# Fitting a minibinder to a TetR family regulator

A phenylalanine sits just past three acidic residues in a row, putting a greasy ring beside a cluster of negative charge. It marks one end of a mostly helical site on our target, a TetR family transcriptional regulator C-terminal domain-containing protein from Actinomycetes.

The target sequence: EHDLLLVEPSPASTPDEQLRESLRRVADPGLLTTPYLSLRLHLWALAQADEEFARINAAAFDRYLQGLAALIGNAVSGLSQDESRERAADIVVVQNGMWLTTLLGIDKAAIERGIARTEEIAFAPSRHQAGS

The starting binder, 78 residues in three helices: DLREKAIEAADEIKEVADEIVEILAGKGRSSKVAIAFDDLVKYIFDDELNDDDLTYEDLNDMKIILNFLKEIKEELKK

Backbone model:
Amino acid sequence: EHDLLLVEPSPASTPDEQLRESLRRVADPGLLTTPYLSLRLHLWALAQADEEFARINAAAFDRYLQGLAALIGNAVSGLSQDESRERAADIVVVQNGMWLTTLLGIDKAAIERGIARTEEIAFAPSRHQAGS
Amino acid sequence: DLREKAIEAADEIKEVADEIVEILAGKGRSSKVAIAFDDLVKYIFDDELNDDDLTYEDLNDMKIILNFLKEIKEELKK
């Protein structure tokens, strides 16, 4: 039920702090360990070959996406649900790249740049507001 | 004490993996898919490190894997 990467709402922290902490968790080697990332990657391969693993992967993605979208919507005023979900989806694309970089052992600085990108996506001005 | 906790975690991982394989078999999934899943779990979980080189980081890895396998099991029951 509790997603490993998402901070649960708490009166002890602001929505902005909750979102920023959740985005930073991708860089925590105690959470995204090499065995876990390897298992996730191999399950992607099984999902291409088997409908039940495809359903499991899709359900996990949807659960994470919904939680992240909620954090974004709580932290950034003026977003519709669709806008929050779109930002969450874009963030996941960047996070997948960061996960592969972590698994390949390429560069910790690339991970930190990826976190900065996800923060830019999460906190961007609303497209409706930009048109005003 | 660390060793005892790691053995318990390893046993739980094996139990959950076996349950997942059993559920897949009950759903009529090919033995090929069930075997691939079982091999993947065993490949990722290095049984040879259970007793001699264990750290608290290794135990944390096992707990994360165990939690993820439990989530897979619950999704398969649906």

Nothing here is measured in a lab: both the structures and the effect of each change are computed predictions. Each candidate makes several replacements in the working design, meaning the best binder so far.

## The central hydrophobic patch

The first candidate is R29→H + F37→W + E71→Y. The binder's R29 forms a salt bridge with target D50 and leans on E52, F37 lies against target L43, L46 and F53, and E71 only grazes target H2 and R63. With these replacements, the binder is predicted to hold the target about as before, so the starting design stays.

H29 hydrogen-bonds to target D50, W37 trades target L43 and L46 for L39, and Y71 hydrogen-bonds to the backbone of target A60. Gains and losses may cancel.

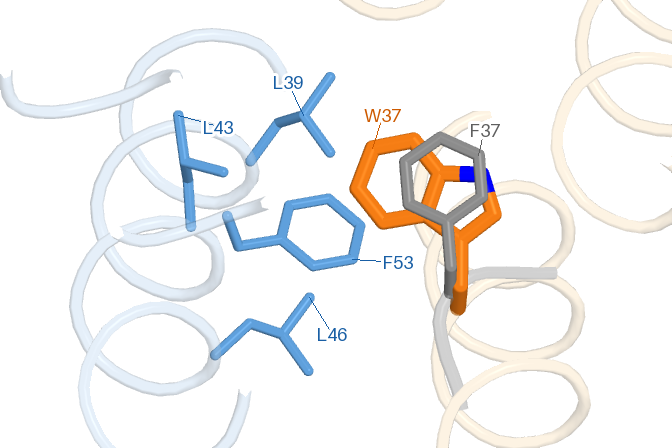
F37→W, with the old side chain in gray, the new one in orange, and target L39, L43, L46 and F53 in blue. The close-ups each come from a single predicted structure, whose polar contacts are dashed; only those that persist from model to model count as bonds in the text.

Next comes K27→L + F68→M + E75→N. K27 pairs with target E52, F68 nestles among target Y36, L39, R40 and L43, and E75 contacts target R55 and I56 while pairing with R63. Predicted affinity decreases relative to the working design.

The candidate cannot be placed reliably on the target, so its contacts are unknown. Removing two salt bridges and a central ring together is a plausible cause.

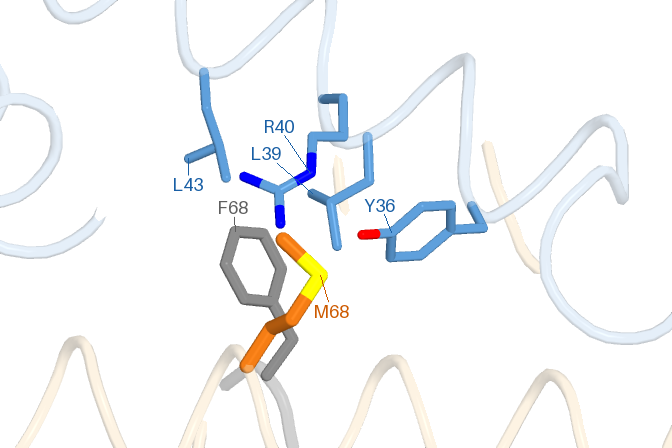
F68→M among target Y36, L39, R40 and L43.

D61→Q + L69→R + I72→A alters the binder's third helix, where D61 rests on target T33, L69 hardly reaches target L39, and I72 presses against target L43 and I56. Introducing the trio is expected to lower binding.

No dependable complex emerges. Shrinking I72 and putting a charge near target leucines could both weaken hydrophobic packing.

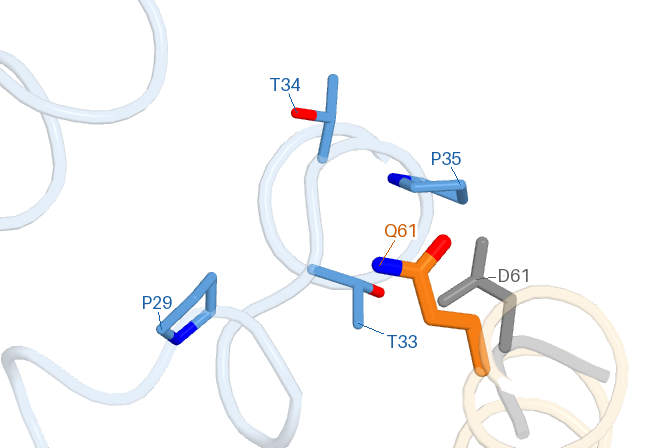
D61→Q, overlaid on the earlier design's pose, near target P29, T33, T34 and P35.

V33→A + F68→L + E75→R revisits the central ring and the salt bridge to target R63, and trims a valine that touches target D50 and F53. Carrying these, the binder forms a weaker modelled interaction than the working design.

Its position on the target is uncertain. An arginine at 75 might be repelled by target R55 and R63, and alanine would cover less of target F53.

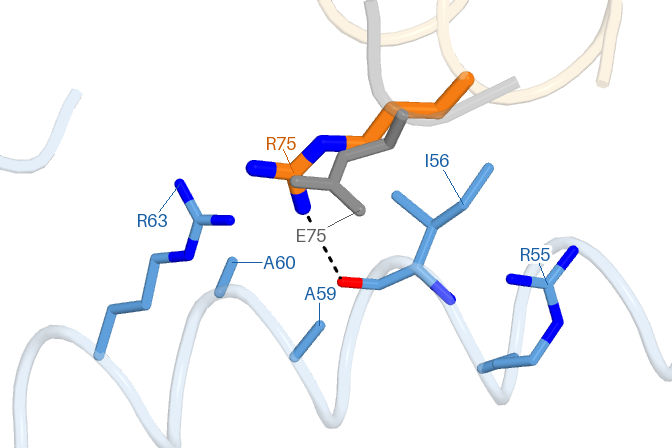
E75→R beside target R55, I56, A59, A60 and R63.

L40→Q + I44→S + F68→L combines the same ring replacement with two on the second helix, where L40 meets target L39 and H42, and I44 meets target P35 and L39. The target is predicted to find this binder a tighter partner, and it becomes the working design.

Q40 keeps both neighbours, S44 just brushes target P35, and L68 retains target Y36, L39 and L43. Binder I65 also loses its contact with P35. These thinner contacts do not explain the gain, but leucine at 68 is evidently acceptable in this company.

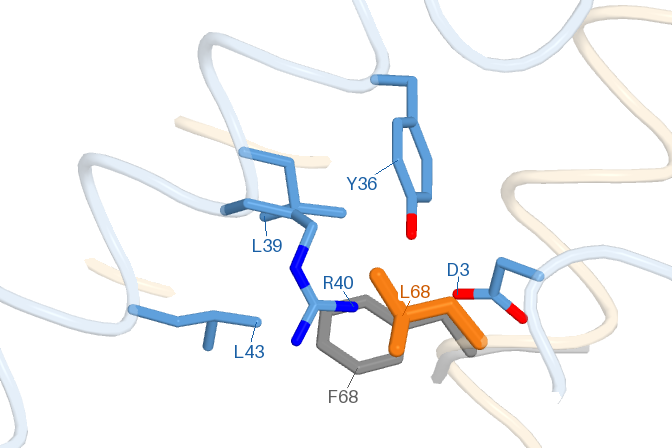
F68→L with target Y36, L39, R40 and L43.

## Along the third helix

V41→K + N60→G + I64→G changes two residues that skim target L39 and G30, respectively, plus I64, which sits against target L31 and Y36. Once these are adopted, the binder is predicted to bind far more loosely.

There is no trustworthy bound structure to inspect. Two glycines probably destabilize the helix, besides stripping away the packing at 64.

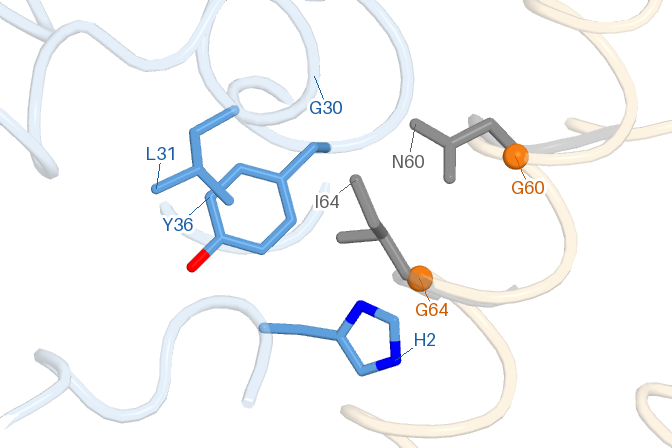
I64→G and N60→G, overlaid on the earlier design's pose, near target G30, L31 and Y36.

N60→H + D61→N + L76→Q spans the same helix. N60 lightly touches target G30, D61 lies on target T33, and L76 contacts target E52 and I56. Computed affinity falls sharply against the working design.

The binding arrangement is again unresolved. Losing the leucine on target I56 or the charge at 61 may matter, but the replacements cannot be separated.

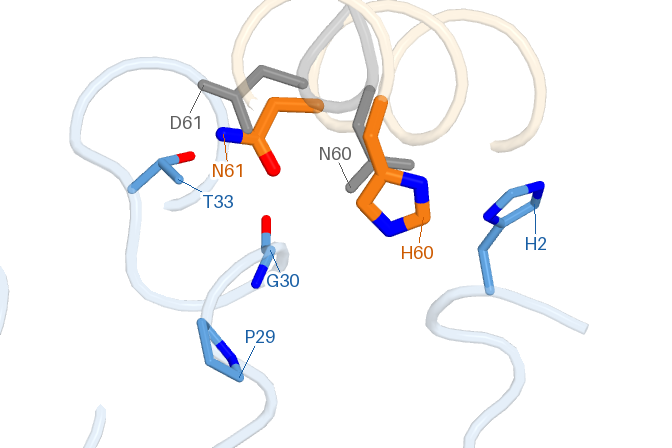
D61→N and N60→H, overlaid on the earlier design's pose, near target P29, G30 and T33.

I72→V + L76→A shortens two side chains that share target I56, with I72 also reaching target L43 and L76 reaching target E52. Introducing the pair lowers predicted binding.

V72 keeps target I56 but loses L43, and A76 makes only glancing contact. New contacts elsewhere, with target P35, R40 and E52, apparently cannot make up for the missing hydrophobic bulk.

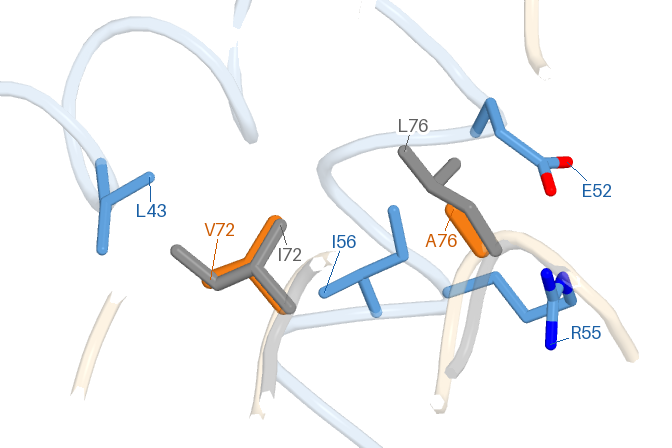
L76→A and I72→V facing target L43, E52, R55 and I56.

In A36→S + E75→L, the original alanine has a backbone hydrogen bond with target H42, while the glutamate lies on target I56 and A59 and pairs with R63. Carrying both replacements, the binder forms a far stronger predicted interaction, and this becomes the working design.

S36 keeps the backbone bond and adds a side-chain hydrogen bond to target H42. L75 gives up the salt bridge, settles on target I56 and A60, and makes a backbone hydrogen bond with target R55. Leucine likely suits that nonpolar surface, though either replacement could supply most of the gain.

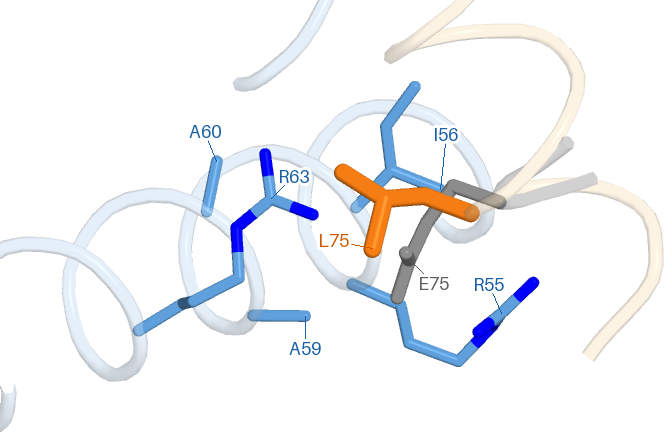
E75→L with target R55, I56, A59, A60 and R63.

## The charged rims of the site

K27→M + R29→Y replaces the binder residues that form salt bridges with target E52 and D50, respectively. The target is expected to find this a much looser partner.

No convincing docked arrangement appears. Histidine at 29 was tolerated in the first candidate, with K27 present, so the trouble may be losing both positive charges or fitting in the tyrosine.

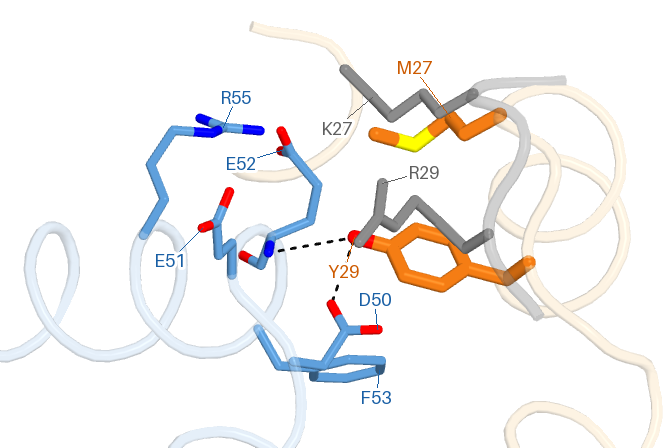
R29→Y and K27→M near target D50, E51, E52, F53 and R55.

K27→H + S44→W + L75→V alters the partner of target E52, a serine that skims target P35 and L39, and the leucine on target I56 and A60. With these in place, the modelled binder holds the target far more loosely.

Its contacts cannot be read with confidence. Mostly neutral histidine is a poor substitute in a salt bridge, tryptophan may crowd the interface, and valine is shorter and less suited to helices than leucine.

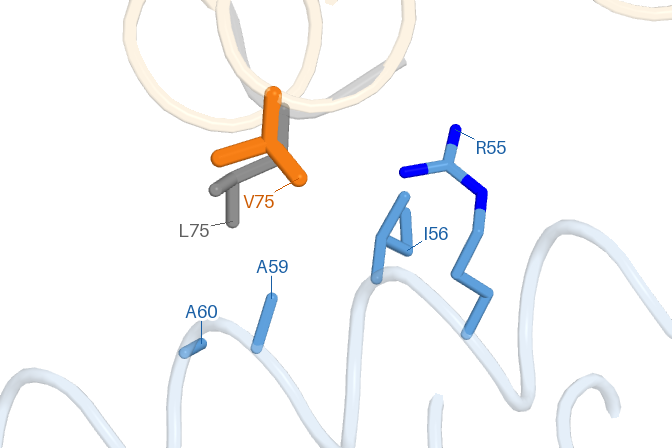
L75→V, overlaid on the earlier design's pose, beside target R55, I56, A59 and A60.

Then comes N60→H + I64→V + E71→Y. In the working design, N60 has no consistent partner, I64 touches target G30, L31 and Y36, and E71 pairs with target R63. Predicted affinity increases, and all three replacements carry forward.

H60 hydrogen-bonds to target D28, V64 keeps target G30 and Y36, and Y71 lies against target A60 and R63. The added contacts plausibly outweigh the losses, which include binder I65's contact with target L39. Both N60→H and E71→Y appeared in discarded candidates, a reminder that a group's result is no verdict on each member.

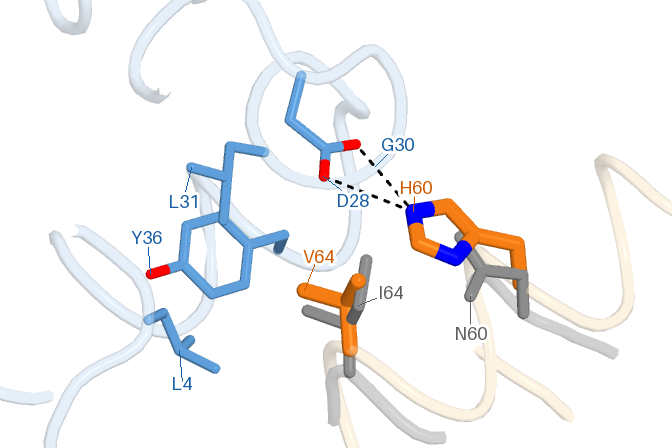
I64→V and N60→H near target D28, G30, L31 and Y36.

K27→R + Y71→L changes the lysine that both leans on and pairs with target E52, and the ring lying on target A60 and R63. Introducing them is predicted to reduce binding.

R27 preserves the salt bridge but not the packing, and L71 scarcely reaches the target. Those losses seem to outweigh new contacts from binder L68 to target L43 and from binder L76 to target R55.

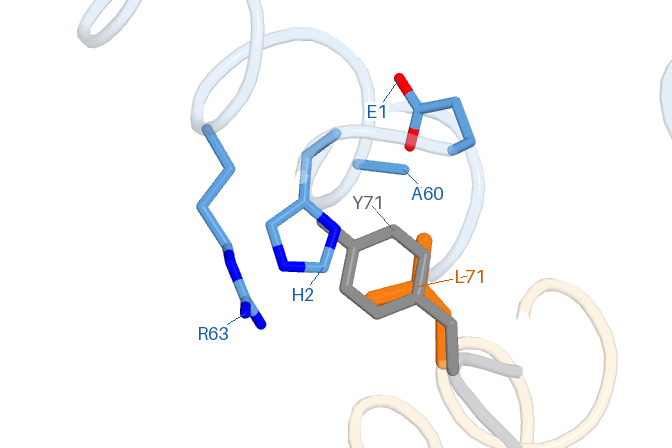
Y71→L with target E1, H2, A60 and R63.

V33→I + K78→Q enlarges the valine on target D50 and F53 and replaces a lysine close to the similarly charged target R63. Carrying this pair, the binder forms a stronger computed interaction, making it the working design.

I33 adds target L46 and A49 to the valine's contacts, while neutral Q78 only brushes target R55 and R63. Fuller packing, less repulsion or both could be responsible.

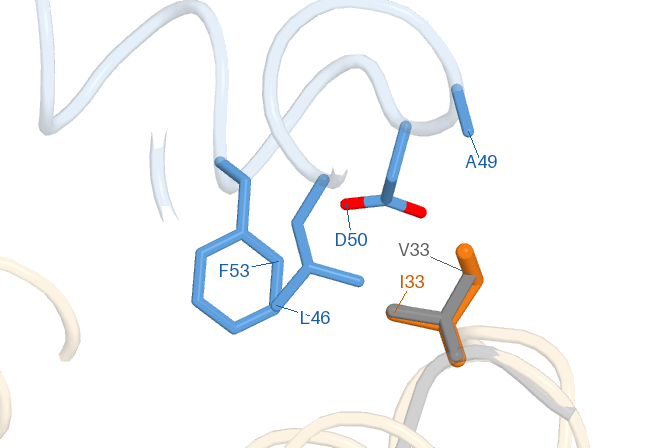
V33→I among target L46, A49, D50 and F53.

K27→E + E48→L + L75→F reverses the charge facing target E52, replaces a glutamate that grazes target P35, and enlarges the leucine on target I56 and A60. The target is predicted to find the result a far looser partner.

No reliable placement is found. E27 would probably be repelled by the target's acidic cluster, and phenylalanine may be too bulky at 75.

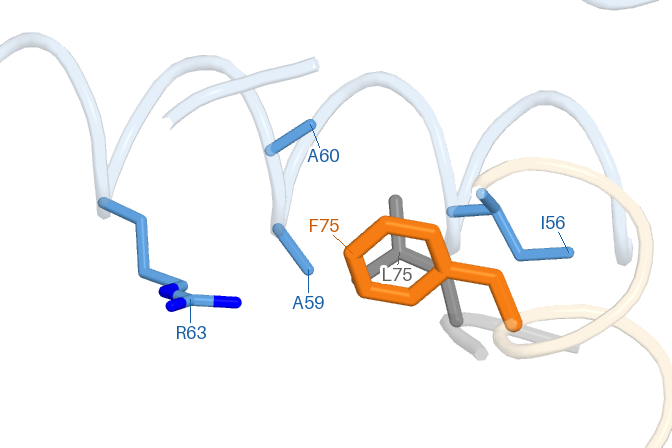
L75→F beside target I56, A59, A60 and R63.

L24→Y + I33→V + Q78→E changes two residues on target F53, with I33 also touching target L46, A49 and D50, plus the glutamine skimming target R55 and R63. Once these are adopted, predicted binding is far weaker.

Y24 hydrogen-bonds to target D50 and E78 pairs with target R63, but binder E74 loses its own bridge to R63. V33 lets go of target A49 and D50, and binder R29 and S44 lose packing on target E52 and P35. The new polar contacts may largely displace existing ones, although that hardly explains so large a drop.

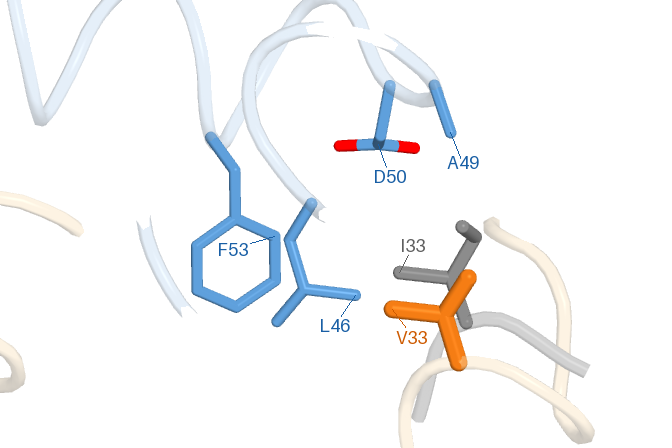
I33→V among target L46, A49, D50 and F53.

## The whole interface

The best design overall carries V33→I + A36→S + L40→Q + I44→S + N60→H + I64→V + F68→L + E71→Y + E75→L + K78→Q. Its interface is modelled with confidence, and it is predicted to bind far better than the start.

Its sequence: DLREKAIEAADEIKEVADEIVEILAGKGRSSKIAISFDDQVKYSFDDELNDDDLTYEDLHDMKVILNLLKYIKELLKQ

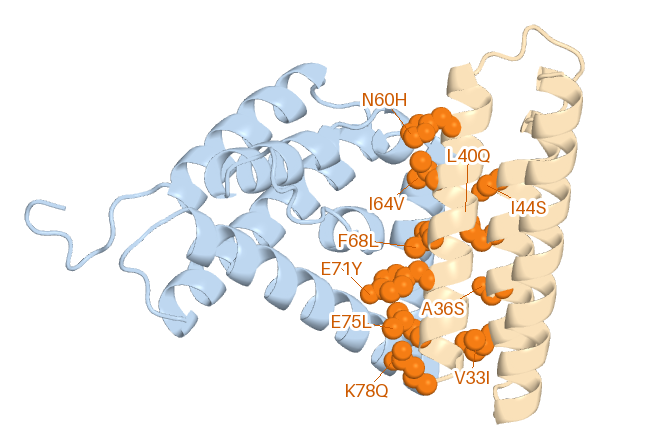
The final complex, with the target in pale blue, the binder in pale orange, and side chains that differ from the start as orange spheres.

Because replacements always come in groups, the preferences at individual positions are inferences. The predictions favor a hydrophobic middle built largely from medium-sized side chains. Binder L24, I33 and F37 surround target F53, binder V64, I65 and L68 cover target Y36, and binder I72, L75 and L76 span target L43, I56 and A60.

Around that middle, they favor matched polar groups: positive K27 and R29 facing target E52 and D50, a small hydroxyl at 36 for target H42, histidine at 60 for target D28, and tyrosine at 71, an acid at 74 and a neutral residue at 78 near target R63.

They argue against glycines in the third helix, shrinking 72 and 76 together, and swapping L75 for valine or phenylalanine. Lysine 27 also looks worth keeping, since every candidate that replaces it, even with arginine, is predicted to bind more weakly.